User: My target is the plasmid pRiA4b Orf3-like domain-containing protein from Flavobacteriales, possibly just one domain of it.

Target sequence: MEKAFKFRVLIDTAEKQDVFRDIELKNNNSFLDLHNQIQEAFGFDNSEMASFYLSNEDWERGEEIALMDMGAGKQGPSRLMEDTAIHDIVEDQKQKILYVFDFLRMWTFFVEVAEIRDAEKNEEFPKISLSYGEAPDQNSKTAEDLFGTMNAYPDDDDSEKSDFDEPFEEEL

Starting minibinder: PARITREEFREVAEAFGAETREEASRLRYIIAYALFRKAPPDEDGRPSDRYSRETIREVVAELKEAARRRR

Folding the sequences together gives this model.
Amino acid sequence: MEKAFKFRVLIDTAEKQDVFRDIELKNNNSFLDLHNQIQEAFGFDNSEMASFYLSNEDWERGEEIALMDMGAGKQGPSRLMEDTAIHDIVEDQKQKILYVFDFLRMWTFFVEVAEIRDAEKNEEFPKISLSYGEAPDQNSKTAEDLFGTMNAYPDDDDSEKSDFDEPFEEEL
Amino acid sequence: PARITREEFREVAEAFGAETREEASRLRYIIAYALFRKAPPDEDGRPSDRYSRETIREVVAELKEAARRRR
Repeated sequence: MEKAFKFRVLIDTAEKQDVFRDIELKNNNSFLDLHNQIQEAFGFDNSEMASFYLSNEDWERGEEIALMDMGAGKQGPSRLMEDTAIHDIVEDQKQKILYVFDFLRMWTFFVEVAEIRDAEKNEEFPKISLSYGEAPDQNSKTAEDLFGTMNAYPDDDDSEKSDFDEPFEEEL
Repeated sequence: PARITREEFREVAEAFGAETREEASRLRYIIAYALFRKAPPDEDGRPSDRYSRETIREVVAELKEAARRRR
């Protein structure tokens, strides 16, 4: 008997209103399928890096399931989305997973397993079974000014290499 | 919240051999990703996108070492 998994996906915004989607997958769908469905459900263009993080009840990040290995440290991610089936990870209802899209803008989604049930015969997956609230524009969130792209500091185009350099001027 | 300095970015870029605009842009994503993985969560347990001077320093050092190991 194949199992169906309902994920409630809430996007984290500064607004007080909830915006969420329910996405249903079967047991042998992958986390890549979930990633693609989240992108479609919120109208995002799927153009940036993303990762899932298995979480505890306090939404603390645990094991990473990454879209791809970016080579950003001693070790790569423990799992890739395309190689990780839903049933390998999800065991119980109310299990919590973080999803982060675009590590410069840090679009964060709170994913919770809302239901595990037997799939009906000939039922098609994946699917978006509920949409609540208007999704934000993926470009509406401003990237943190880690590299000076959002800073209030002096002009950063005083050299031919401004794209490589942070917007930096004289030290005070 | 601290920023990566021009010198720190240049050091990482040199270690990775990043010379083009596209390579520098990709390196920005790598740095942001490494910072996110290193940084502790905020007080509410949510992922932090505000980084301390110490976290940036540690990530810069780790990225430079990672680049050396690839050679």

How does this design sit?

Reply: The 71-residue binder leads with helix 2, whose Y33 lies against the target's E64, M70, A72 and F103, while its F36 meets target Y53, R61, V100, F103 and M106. Binder I4, F9, R28 and I31 gather around target F147. The loop after helix 2 reaches target D12, R61 and E144, and helix 3 follows the target's G71–K74 loop. All structures and binding effects here are computed, not measured.

User: What does E19R do?

Reply: Binder E19 is a loop residue with no stable target contact. The mutation is predicted to be harmless, and the starting design remains the running best. The pose shifts, but arginine finds no lasting partner either, which probably explains why reversing the charge matters little.

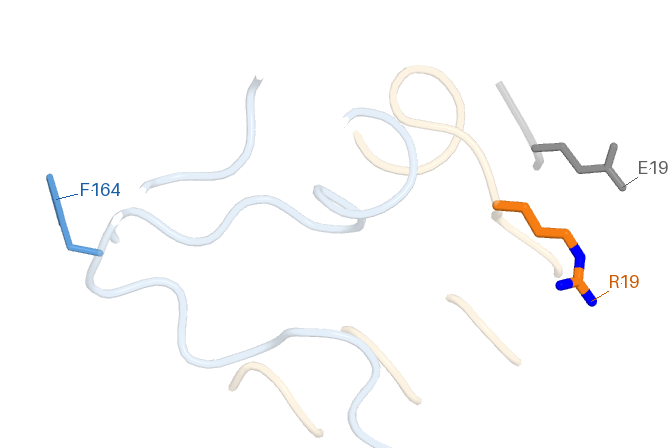
E19R is shown with target F164, with the old side chain gray, the new one orange and the target blue. Only one of the repeated predictions is pictured each time, with dashes for its possible hydrogen bonds; the text goes by what most predictions agree on, which may be fewer bonds.

User: And R28H?

Reply: Binder R28, in helix 2, rests against target F147. The mutant ranks about the same and is not kept. Histidine still meets F147, so it seems an adequate packing substitute, although the pose moves and binder R46 loses its salt bridge to target D12.

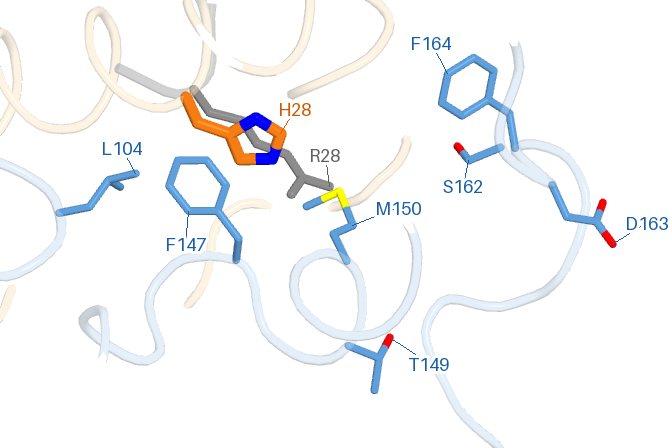
R28H is shown with target residues including L104, F147 and M150.

User: What about A66V?

Reply: Binder A66, in helix 3, only grazes target G73. This mutant is predicted to bind more tightly and becomes the running best. Valine packs against target G73 and K74, and binder E62 gains a hydrogen bond to the K74 backbone. The larger side chain probably fills space between helix and target loop.

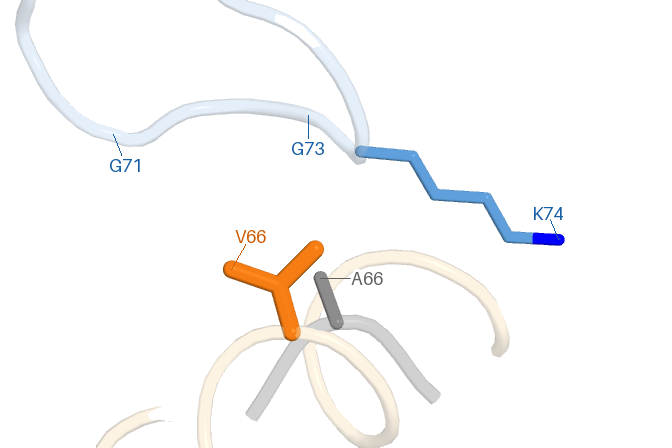
A66V is shown with target G71, G73 and K74.

User: How do F9L and I31W fare together?

Reply: Binder F9, in helix 1, contacts target F147, M150 and A152, while binder I31, in helix 2, also meets F147. The pair ranks worse and is dropped. Both replacements keep those contacts, but the pose shifts and binder I4 loses its backbone hydrogen bond with target L146. Reshaping this hydrophobic cluster may displace the binder's N-terminus, though neither mutation can be blamed alone.

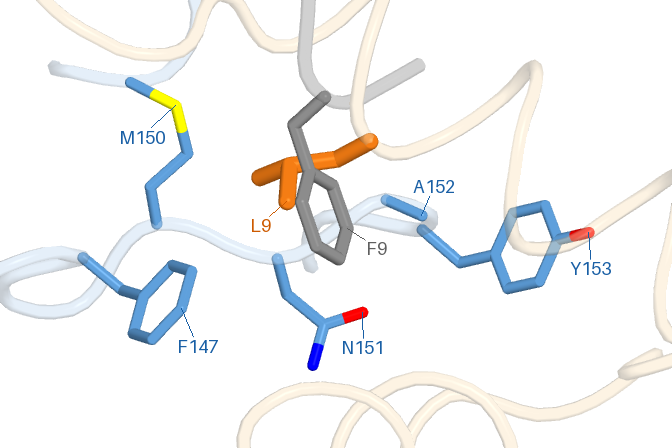
F9L is shown with target F147, M150, N151, A152 and Y153.

User: What happens with F16Y?

Reply: Binder F16, in helix 1, brushes target G71. The ranking is essentially unchanged, so phenylalanine stays. Tyrosine forms a hydrogen bond to the G71 backbone, which may only repay the cost of taking its hydroxyl away from water.

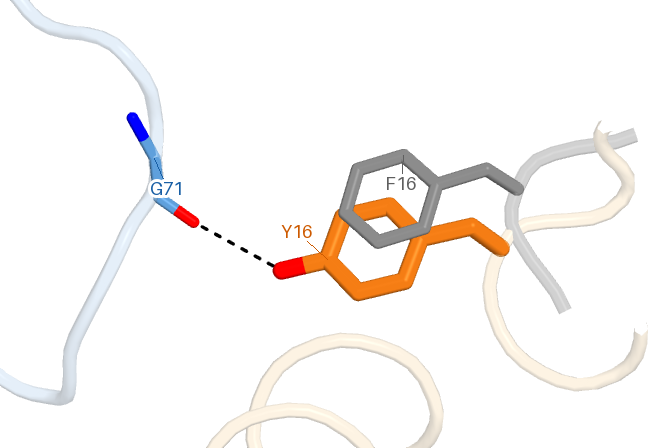
F16Y is shown with target G71.

User: And D49N?

Reply: Binder D49, in the loop after helix 2, touches target M106 and sits near the similarly charged target E144. The mutation is predicted to be helpful and joins A66V in the running best. Asparagine packs against both residues and hydrogen-bonds to the target's L104 backbone, although binder Y29 loses its hydrogen bond to target E48. Relief of charge repulsion is a likely reason for the gain.

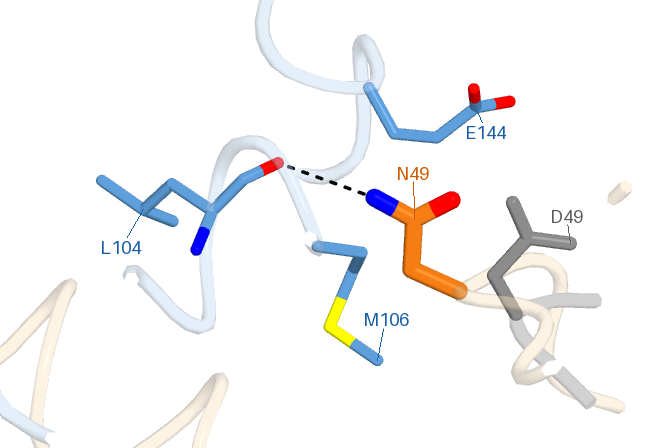
D49N is shown with target L104, M106 and E144.

User: What about I30L with E43P?

Reply: Binder I30, in helix 2, rests on target A72, while the binder's loop residue E43 has no lasting contact. The mutant ranks better, and both mutations carry forward. Leucine reaches target M70 as well as A72. Proline skims target D58 and E60, and nearby binder P40 gains a backbone hydrogen bond to target R61. Fuller hydrophobic packing or a stiffer loop could be responsible, but their effects cannot be separated.

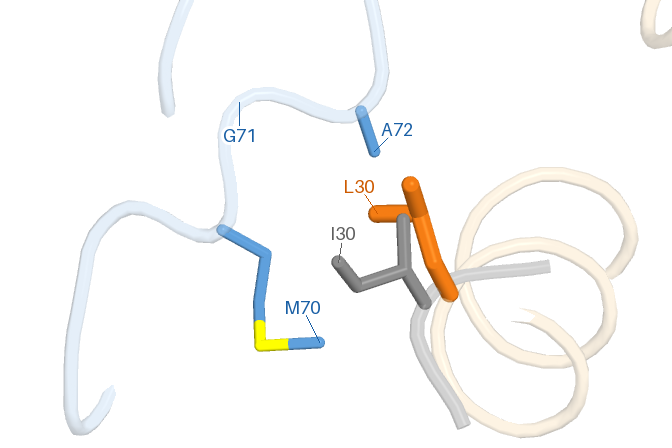
I30L is shown with target M70, G71 and A72.

User: What does L30D do?

Reply: Binder L30 lies against target M70 and A72. The mutant is predicted to bind more weakly, so leucine stays. Aspartate hardly reaches either residue, and a short, charged side chain is probably a poor match for this nonpolar patch.

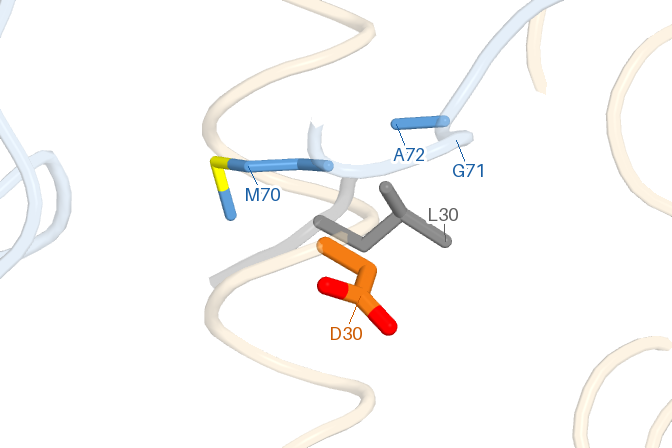
L30D is shown with target M70, G71 and A72.

User: How about P47Q?

Reply: The binder's loop residue P47 sits on target M106 and T108. The mutation is predicted to be harmful and is discarded. Glutamine keeps T108 and hydrogen-bonds to target R61, but loses M106. Backbone hydrogen bonds from binder P40 to target R61 and from binder G45 to target W59 also disappear, suggesting that proline holds the loop in a useful shape.

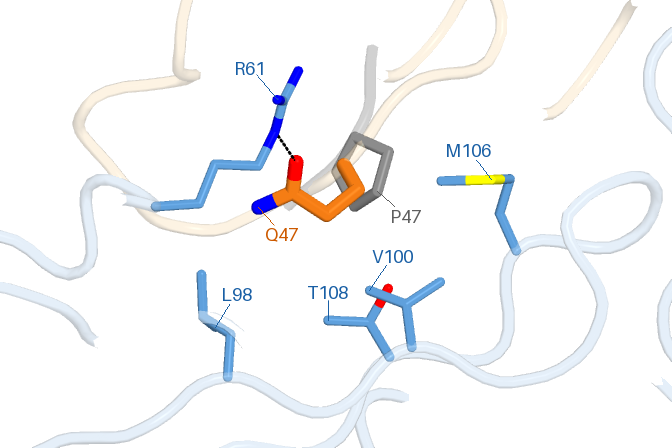
P47Q is shown with target R61, L98, V100, M106 and T108.

User: What does E19R do on the current running best?

Reply: Binder E19 now lightly touches target Y153. The mutant ranks about level and is not adopted. Arginine only grazes target F168 and L172, consistent with a peripheral position.

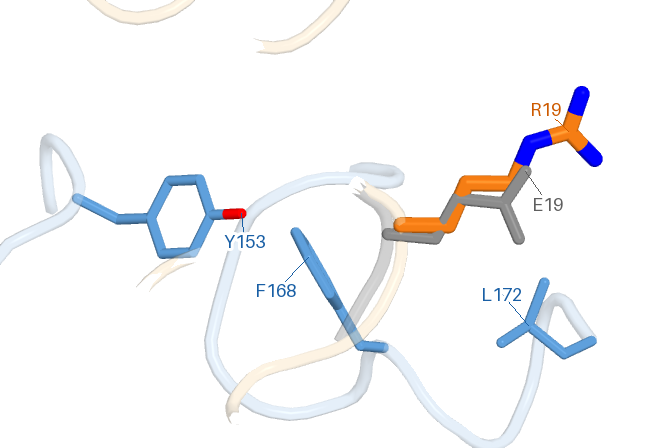
E19R is shown with target Y153, F168 and L172.

User: And E19Y, A39D and R46M together?

Reply: All are in binder loops. E19 brushes target Y153, the A39 backbone hydrogen-bonds to target R61, and R46 packs against target D12 and F110, forming a salt bridge with D12. The mutant ranks far worse and is dropped. None of the new residues holds a stable contact, the pose shifts, and binder F36 and P40 lose their backbone bonds to target R61. Losing the salt bridge and disturbing the loop are both plausible causes, but no mutation is isolated.

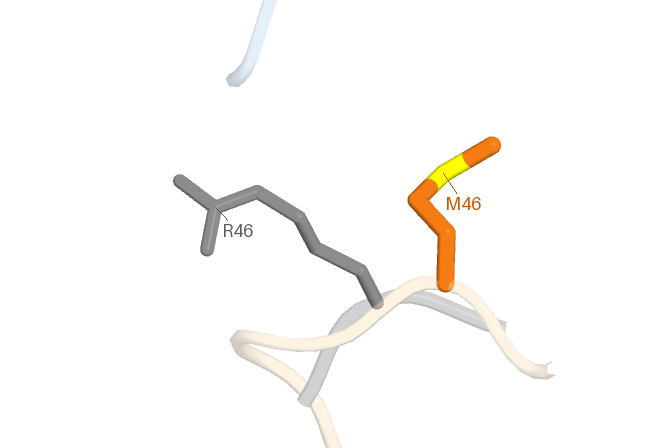
R46M is shown with the old binder laid onto the new pose and no target residue close enough to draw.

User: What happens with Y33E?

Reply: Binder Y33, in helix 2, contacts target M49, E64, M70, A72 and F103, and hydrogen-bonds to E64. The mutant is predicted to bind far more weakly, so tyrosine stays. Glutamate still touches M70 and F103, but gives up the remaining packing and puts a negative charge beside E64. The likely cost is the lost aromatic surface, plus repulsion in place of a hydrogen bond.

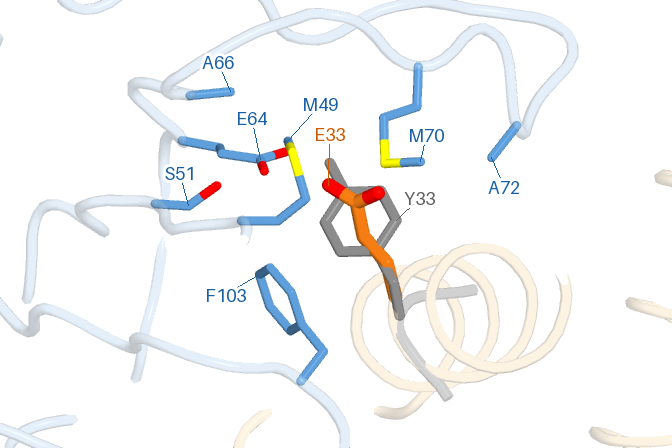
Y33E is shown with target residues including M49, E64, M70, A72 and F103.

User: How do A2L and R6K fare?

Reply: Binder A2, near the N-terminus, skims target L146, and binder R6, in helix 1, skims target M150. The pair is predicted to be harmless but is not kept. Leucine still only brushes L146, and lysine brushes M150 and target D157, contacts probably too marginal to matter.

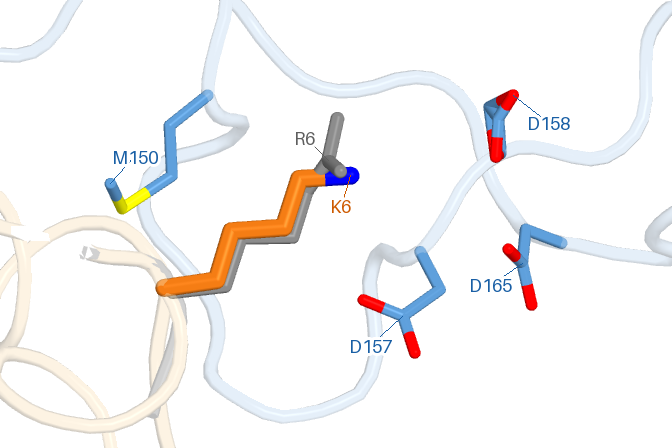
R6K is shown with target M150, D157, D158 and D165.

User: What about E19R, Y29K and N49G?

Reply: Binder E19 grazes target Y153, Y29 in the binder's helix 2 lies against target E48 and L104, and binder N49 touches target E144. This mutant ranks better and becomes the running best. Lysine forms a salt bridge with E48 while packing against target M49 and L104. Glycine makes little contact, but neighbouring binder R50 gains a salt bridge with E144. Binder R19 has no stable partner. The new charge pairs may explain the gain, since E19R alone is neutral, but the individual contributions are unresolved.

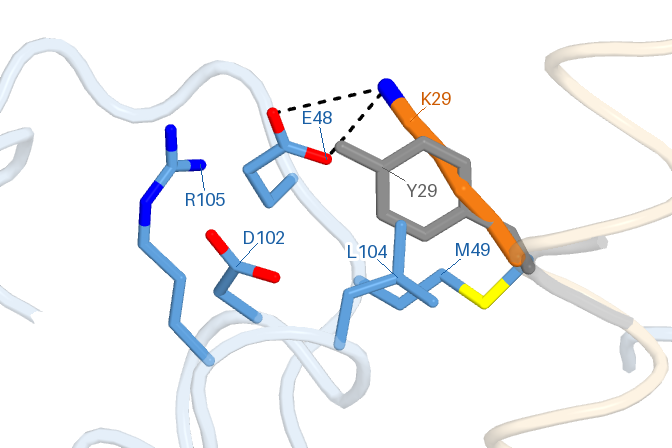
Y29K is shown with target E48, M49, D102, L104 and R105.

User: And E14Q, E22Y and R69E?

Reply: Binder E14 and E22, in helices 1 and 2, have no lasting target contacts, and R69, in helix 3, just reaches target K74. The ranking hardly moves, so the running best stands. Binder Q14 and Y22 stay unengaged and E69 only brushes K74, so these positions probably contribute little.

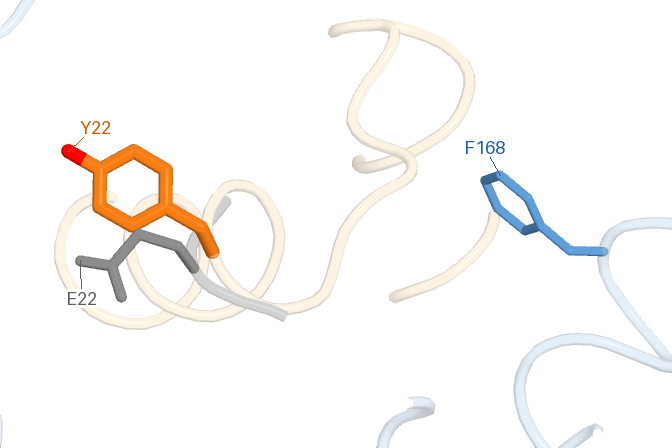
E22Y is shown with target F168.

User: Which design is best overall?

Reply: It carries E19R, Y29K, I30L, E43P, D49G (by way of D49N) and A66V. It ranks far better than the start, and its interface is predicted with confidence.

Final sequence: PARITREEFREVAEAFGARTREEASRLRKLIAYALFRKAPPDPDGRPSGRYSRETIREVVAELKEVARRRR

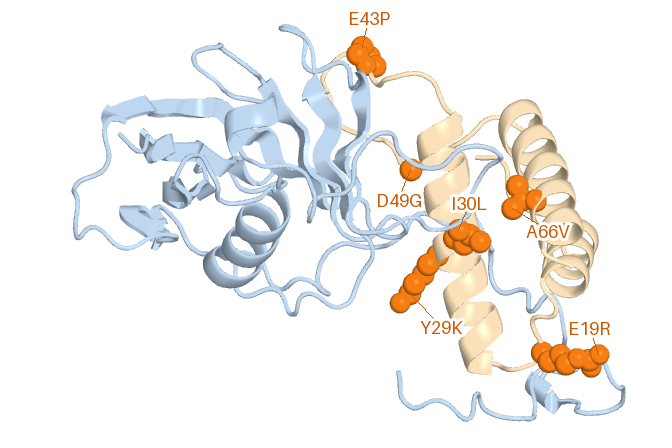
The final complex is shown with the target pale blue, the binder pale orange and side chains that differ from the start as orange spheres.

User: What does this target want from a binder?

Reply: The predictions favor an aromatic and hydrophobic core on binder helix 2: tyrosine at 33 to pack broadly and hydrogen-bond to target E64, and leucine at 30 against target M70 and A72. Binder F36 also packs extensively, though no mutant tests it. On helix 3, valine at 66 is favored over alanine beside target G73.

Around that core, they favor positive side chains facing target acids, with binder K29, R46 and R50 meeting target E48, D12 and E144, although none is tested alone. The binder's long loop does best with proline at 47 and an uncharged residue at 49, and its backbone bonds to target R61 appear worth preserving.

The predictions argue against acids at binder positions 30, 33 and 49, against the combined F9L and I31W around target F147, and against the combination of E19Y, A39D and R46M. Mutations confined to the fringe offer little predicted gain.